The target is a YgdI/YgdR-like lipoprotein with an SH3-like domain, from a gammaproteobacterium. Its site consists mainly of β-strands and adjoining loops, and mixes charged side chains with tyrosines. The binder is an antibody Fv. All structures and binding effects described here are computed rather than measured.

Target sequence: MTKKLSFALLSLLLLSACTNYFSQYRTVYRIETTDGHRYYSSRQPSLNKSAGIYEIKDLDGNEYRIKQDLIYKVEKYKHKK

Starting Fv: VH: EVQLVQSGGGLVKPGGSLRLSCAASGITISSYKMSWVRQAPGKGLEWVSVIFPSGNTYYADSVKGRFTISRDNSKNTLYLQMNSLRAEDTAVYYCARDRRRVNDDDDKEYWGQGTLVTVSS VL: DIQMTQSPSSLSASVGDRVTITCRASQSDDPYLNWYQQKPGKAPKLLIYAADKLQSGVPSRFSGSGSETEFTLTISSLHPDDFATYYCQQDFGSTPGTFGQGTKVEIK

Structure prediction before any mutation:
Amino acid sequence: MTKKLSFALLSLLLLSACTNYFSQYRTVYRIETTDGHRYYSSRQPSLNKSAGIYEIKDLDGNEYRIKQDLIYKVEKYKHKK
Amino acid sequence: EVQLVQSGGGLVKPGGSLRLSCAASGITISSYKMSWVRQAPGKGLEWVSVIFPSGNTYYADSVKGRFTISRDNSKNTLYLQMNSLRAEDTAVYYCARDRRRVNDDDDKEYWGQGTLVTVSS
Amino acid sequence: DIQMTQSPSSLSASVGDRVTITCRASQSDDPYLNWYQQKPGKAPKLLIYAADKLQSGVPSRFSGSGSETEFTLTISSLHPDDFATYYCQQDFGSTPGTFGQGTKVEIK
């Protein structure tokens, strides 16, 4: 009984530690334009193909519309909350 | 064959000037971020300057006001004009073309072979 | 300026060893850190970008991890070809940024 209970408690502690670690981070997209400006968004930039425009909503909720050919680099990473 | 070929290095006295060239073949530079990175003998890498596709330029504080990055898209060539040279500017200078990546495209970073600049009395 | 400090400055290891190199930034809100390999007389070669992403054509024994101000490069099983100096580079601000001072890896 004590050995089974100790194993269950250890497993629960390991699961809790993993859950806490991942909850500290969020996915962020860094969007760099051809002039060197950088935008940070929680969502992948959406392309309006008919207009040739990327629509970006940054982490503060500000919205930008940027011509497709002005996007230089888009990279995804994990950012501590 | 893709390469960045550098030229224009050499020996110069303090206060002098040099212009470094970085000619691209097999790849274009006009729509890419281009950089200069230097390495003093026996020392680590130091970022020097970058030029963006828009033409915007940025410089390390140690060279600002003395160095000018530019490019000639018709010659597919990057330049570094170095004025008011100091002993501490002695280094191998590398040019590099950054990756351009909008989606998960596999684009590569390219480096020139390096050119030595020696600033000495 | 953001200061980048690598640890150790040098190390000696045997073929097959696991090697870990650490890079610390004086500040960062953005974990876009690159790792480069440089052999004597050669230009640097990009290994890892954005802290943990493997560049195309780089062997899978190389990996990166870390966030905020502490980052590591790991070589899971050292090969003779891995004798080189390794540099971290921060790309946190509006421009490409500073390099660490380098870590020289010597094979015993």

Numbering is sequential along each chain and follows no antibody scheme. Binder residues are marked VH or VL, and unmarked residues belong to the target. Each mutant is made from, and compared with, the template, meaning the best design so far.

Mutant 1 changes VH arginine 100 to histidine and VL aspartate 91 to asparagine. Predicted binding is reduced. In CDR-H3, VH Arg100 hydrogen-bonds to the backbone of Asp69 and Ile71 and lies against Tyr72, whereas the shorter histidine only grazes Tyr72. In CDR-L3, the neutral asparagine keeps hydrogen bonds to Arg30 and Arg38 but gives up the salt bridges. Either loss could be responsible.

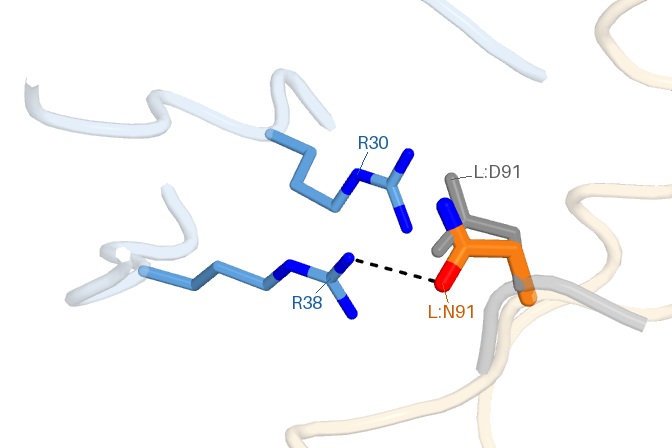
VL aspartate 91 to asparagine beside Arg30 and Arg38, with the old side chain gray, the new one orange and target residues blue. The close-ups each come from a single predicted structure, whose polar contacts are dashed; the text follows the consensus of the predictions, so the two can differ.

Mutant 2, with VH aspartate 98 to tyrosine and VH arginine 101 to glutamine, scores below the template. The tyrosine cannot replace the salt bridge from VH Asp98 to Lys73. The glutamine rests on Lys73, without the backbone pairing that VH Arg101 makes with Tyr72 and Val74. CDR-H3 thus appears less firmly attached to this strand.

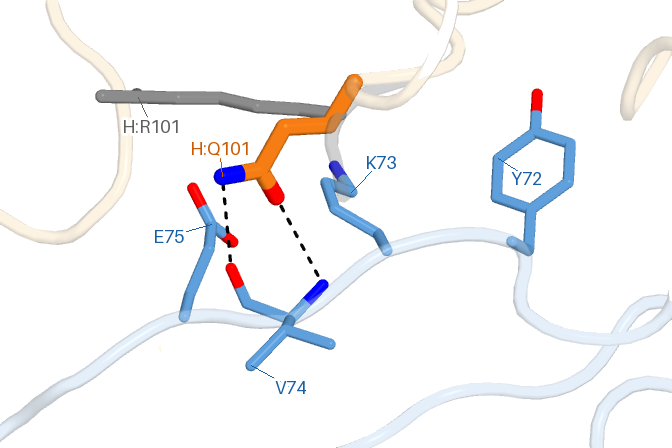
VH arginine 101 to glutamine, with Tyr72, Lys73, Val74 and Glu75.

Mutant 3 combines VH proline 53 to valine, VH valine 102 to tryptophan and VL tyrosine 32 to glycine. Predicted binding is greatly reduced. In the template, VH Pro53 sits against Thr34 and Tyr72, VH Val102 against Tyr54 and Ile71, and VL Tyr32 against Arg30, Glu75 and Tyr77. The mutant cannot be placed reliably on the target, so its contacts offer no explanation.

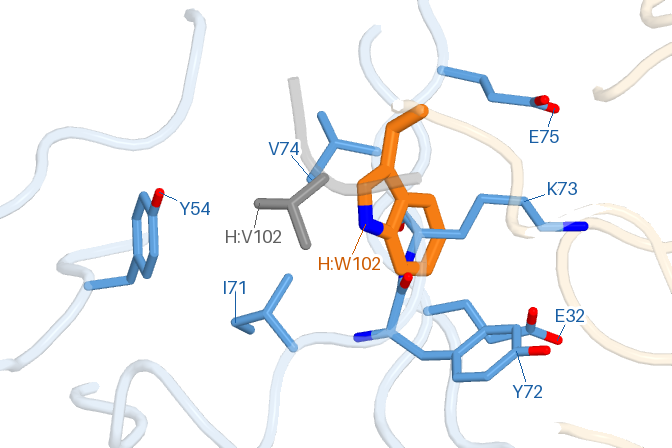
VH valine 102 to tryptophan, overlaid on the template's pose near Tyr54, Ile71 and Tyr72.

In mutant 4, VH serine 54 to alanine accompanies VL serine 94 to proline, and predicted binding is improved. The alanine, in CDR-H2, loses the serine's side-chain hydrogen bond to Thr34 but keeps the backbone pairing and the contact with Asp35, against which VH Asn56 now also packs. VL Pro94, like the serine, only brushes Gly36 and Arg38. It may stiffen CDR-L3, although the contacts do not clearly explain the gain. This mutant becomes the template.

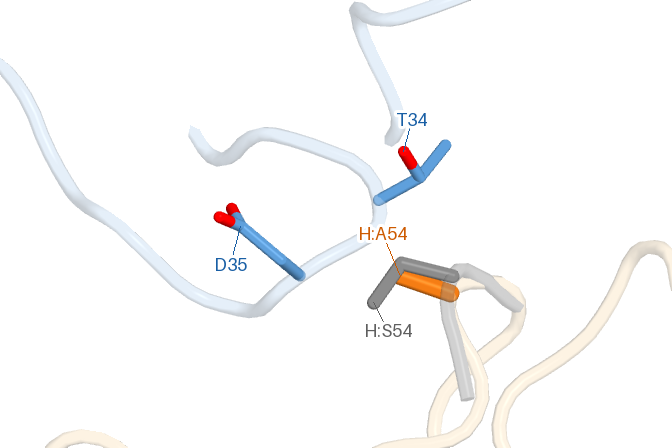
VH serine 54 to alanine beside Thr34 and Asp35.

Mutant 5 carries VL tyrosine 49 to histidine and VL lysine 53 to glutamine, and scores about level with the template. The framework tyrosine lies against Glu75, which the histidine hardly reaches. In CDR-L2, the glutamine drops the lysine's hydrogen bond to the Lys76 backbone. These contacts seem dispensable, or are offset as VL Tyr32 settles against Tyr77. The template is retained.

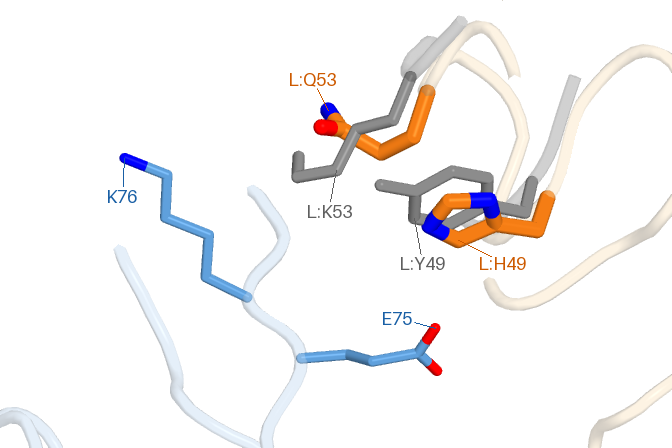
VL tyrosine 49 to histidine and VL lysine 53 to glutamine, with Glu75 and Lys76.

Mutant 6 changes VH arginine 99 to asparagine, VH arginine 100 to leucine and VL tyrosine 32 to leucine. Predicted binding is essentially unchanged, and the template stays. VH Asn99 gives up a salt bridge with Glu75 but hydrogen-bonds to Lys73, where the arginine faced a like charge. VH Leu100 loses the bonds to Asp69 and Ile71, while VH Val102 gains backbone pairing with Tyr72. VL Leu32 covers Arg30, Glu75 and Tyr77 without the tyrosine's hydrogen bond. Gains and losses plausibly cancel.

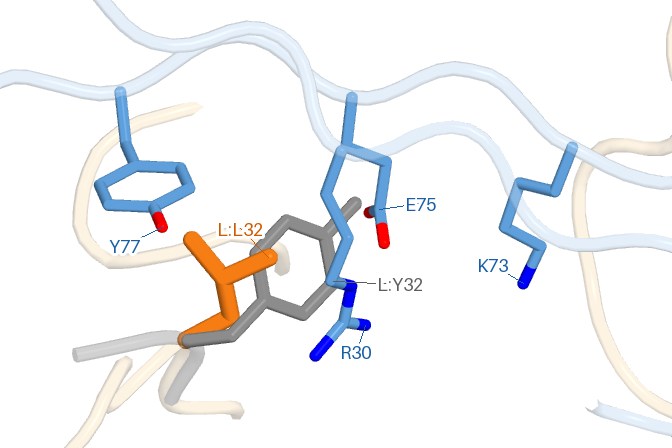
VL tyrosine 32 to leucine among Arg30, Lys73, Glu75 and Tyr77.

Mutant 7 introduces VH lysine 33 to phenylalanine, VL aspartate 30 to phenylalanine, VL tyrosine 32 to tryptophan and VL proline 94 to tyrosine. It scores far below the template. Salt bridges from VH Lys33 to Glu32 and from VL Asp30 to Arg30 disappear, and VL Trp32 leaves Glu75. VL Tyr94 reaches His37, but the Fv shifts and VH Arg100 loses its hold. Aromatic bulk appears a poor replacement for charge pairing here.

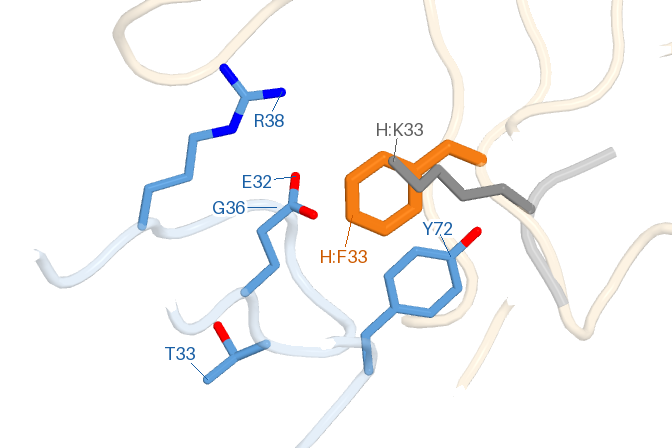
VH lysine 33 to phenylalanine, with Glu32, Gly36, Arg38 and Tyr72.

With VH tyrosine 32 to serine, VL tyrosine 32 to tryptophan and VL aspartate 91 to tyrosine, mutant 8 shows sharply reduced predicted binding. VH position 32 is marginal to Tyr72 either way, and the tryptophan still lies on Arg30 and Glu75, though without a hydrogen bond. The likeliest cause is VL Tyr91, which forfeits the salt bridges to Arg30 and Arg38.

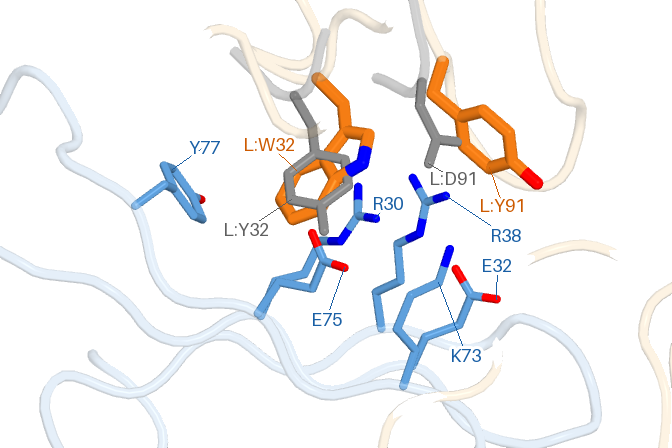
VL tyrosine 32 to tryptophan and VL aspartate 91 to tyrosine, near Arg30, Arg38, Glu75 and Tyr77.

Mutant 9 combines VH arginine 99 to isoleucine, VL proline 31 to aspartate and VL glycine 93 to asparagine. It scores above the template. The isoleucine keeps the backbone hydrogen bond to Tyr72 and sheds both the salt bridge to Glu75 and the likely repulsion from Lys73. In CDR-L1, VL Asp31 trades packing on Tyr77 for a hydrogen bond to His79, while VL Asn93 packs against Arg38 in place of a backbone bond. A less positive Fv may suit these basic surroundings. All three substitutions are carried forward.

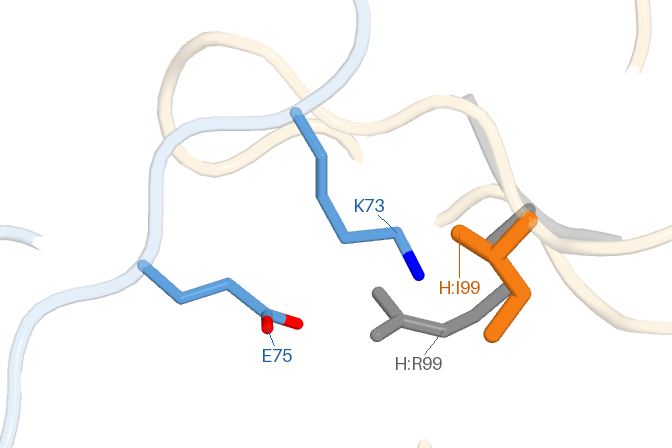
VH arginine 99 to isoleucine beside Lys73 and Glu75.

For mutant 10, VH arginine 101 to tryptophan with VL aspartate 91 to lysine, predicted binding is strongly reduced. The tryptophan keeps backbone pairing with Tyr72 but loses it with Val74, along with the salt bridge that VH Arg101 makes to Glu75 in this template. The lysine puts a positive charge where aspartate paired with Arg30 and Arg38. A new salt bridge from VL Asp30 to Arg38 evidently does not compensate.

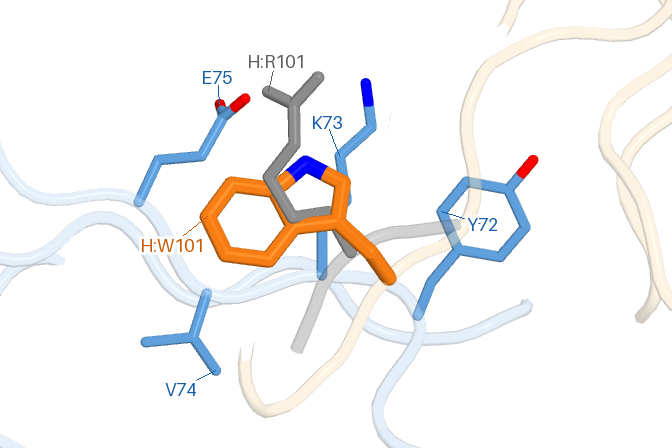
VH arginine 101 to tryptophan, with Tyr72, Lys73, Val74 and Glu75.

Mutant 11 changes VH arginine 100 to serine and VH arginine 101 to glutamate, and scores well below the template. The serine makes no lasting contact. The glutamate still touches Lys73 and Val74, but the backbone pairing and the salt bridge to Glu75 are gone. VH Asp98 and VH Ile99 also lose their backbone bonds to Tyr72, suggesting that the loop as a whole loosens.

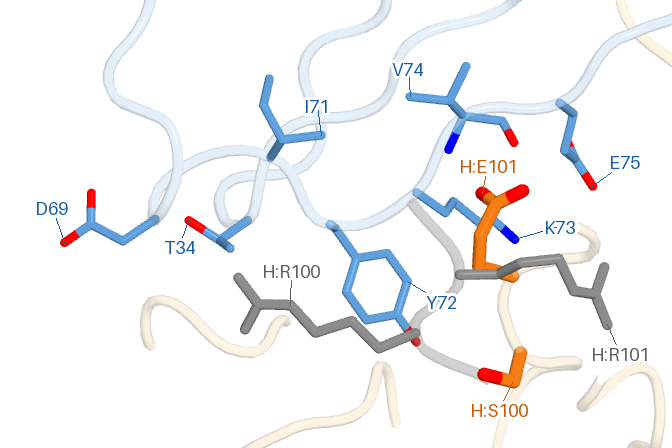
VH arginine 100 to serine and VH arginine 101 to glutamate, near Asp69, Ile71, Tyr72, Val74 and Glu75.

Mutant 12 pairs VH lysine 33 to alanine with VL tyrosine 32 to glutamine. Predicted binding is reduced. The alanine, in CDR-H1, preserves the contacts with Tyr72 and removes a charge lying close to Arg38 and Lys73, but cannot bridge to Glu32. The glutamine keeps Arg30 and loses Glu75. The lost contacts apparently outweigh any relief from repulsion.

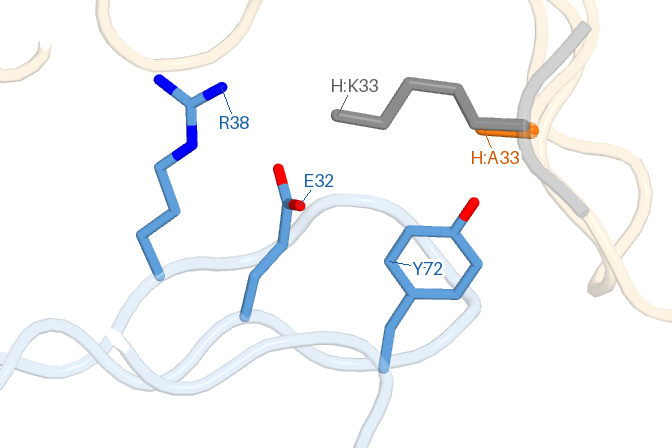
VH lysine 33 to alanine, with Glu32, Arg38 and Tyr72.

Mutant 13, with VH tyrosine 32 to valine and VH phenylalanine 52 to threonine, scores far below the template. VH position 32 again barely meets Tyr72. VH Phe52 spreads across the loop of Thr34, Asp35 and Gly36, whereas threonine packs only against Asp35 and hydrogen-bonds to the Thr34 backbone. VH Asn56 also loses its bond to Asp35. The broad ring probably seats CDR-H2, although VH Tyr32 may have a structural role too.

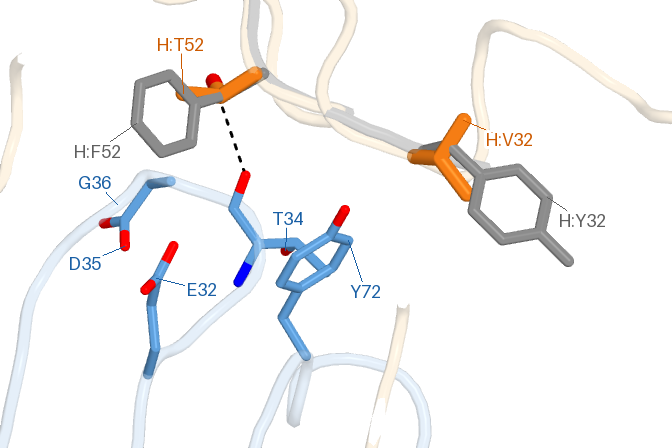
VH phenylalanine 52 to threonine and VH tyrosine 32 to valine, with Thr34, Asp35, Gly36 and Tyr72.

Mutant 14 carries VH glutamate 109 to aspartate, VL tyrosine 32 to threonine, VL alanine 51 to isoleucine and VL aspartate 52 to glycine. Predicted binding is improved. VL Thr32 leaves Glu75, hydrogen-bonds to Arg30 and lies against Tyr77. VL Ile51 just reaches Tyr77 and Lys78, and the other two positions make no stable contact. VL Asp31 now packs on Tyr40 and VL Asn93 bonds to Glu32, while VH Arg101 loses its links to Tyr72 and Glu75. The smaller threonine may let VL settle more closely, though its effect is not isolated. This mutant becomes the template.

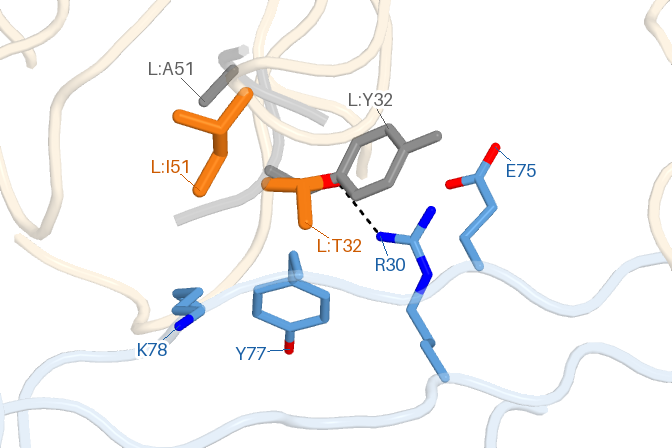
VL tyrosine 32 to threonine and VL alanine 51 to isoleucine, with Arg30, Glu75, Tyr77 and Lys78.

Mutant 15 changes VH serine 31 to threonine, VH aspartate 98 to glycine and VL threonine 32 to alanine. Predicted binding is greatly reduced. VH position 31 remains peripheral. The glycine loses the salt bridge to Lys73 and the backbone bond to Tyr72, and the alanine keeps Tyr77 but cannot hydrogen-bond to Arg30. These polar losses are the probable cause, despite a new salt bridge from VL Asp91 to Lys73.

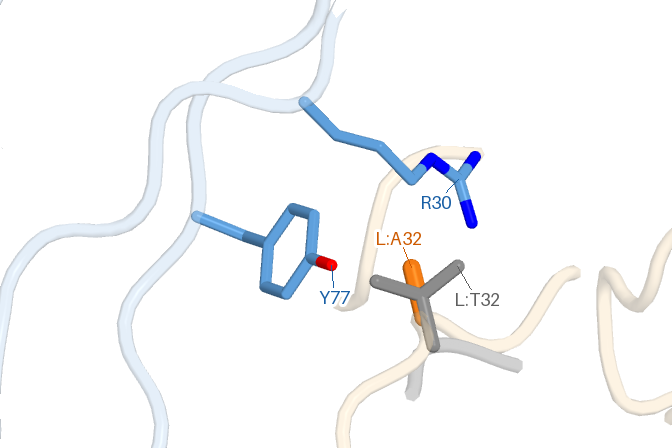
VL threonine 32 to alanine beside Arg30 and Tyr77.

The best design is mutant 14, which retains the substitutions of mutants 4 and 9. Its predicted binding is far above that of the starting Fv, and its interface is modelled with confidence.

Final Fv: VH: EVQLVQSGGGLVKPGGSLRLSCAASGITISSYKMSWVRQAPGKGLEWVSVIFPAGNTYYADSVKGRFTISRDNSKNTLYLQMNSLRAEDTAVYYCARDIRRVNDDDDKDYWGQGTLVTVSS VL: DIQMTQSPSSLSASVGDRVTITCRASQSDDDTLNWYQQKPGKAPKLLIYAIGKLQSGVPSRFSGSGSETEFTLTISSLHPDDFATYYCQQDFNPTPGTFGQGTKVEIK

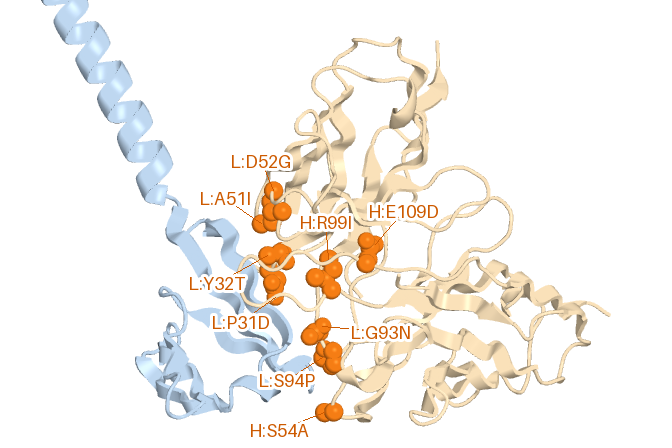
The final complex, with the target pale blue, the Fv pale orange and side chains that differ from the start as orange spheres.

The predictions favor a binder that answers this target's charges locally. Arg30 and Arg38 are met by VL Asp91 and VL Asp31, supported by hydrogen bonds from VL Thr32 and VL Asn93. Lys73 pairs with VH Asp98, and Glu32 with VH Lys33. CDR-H3 holds the backbone from Asp69 to Val74, with arginine favored at VH 101 and retained at VH 100, while VH 99 can be uncharged. The loop from Thr34 to Gly36 suits an aromatic ring at VH 52 and a small residue at VH 54.

The predictions disfavor neutralizing or reversing VL Asp91, replacing VH Asp98, VH Lys33 or VH Arg101, and shrinking VH Phe52. At VL 32, threonine, tyrosine and leucine occur in mutants that hold or improve predicted binding, whereas glycine, alanine, glutamine and tryptophan occur only in those that score lower. Because every mutant combines substitutions, these preferences remain inferences, best supported where a pattern recurs.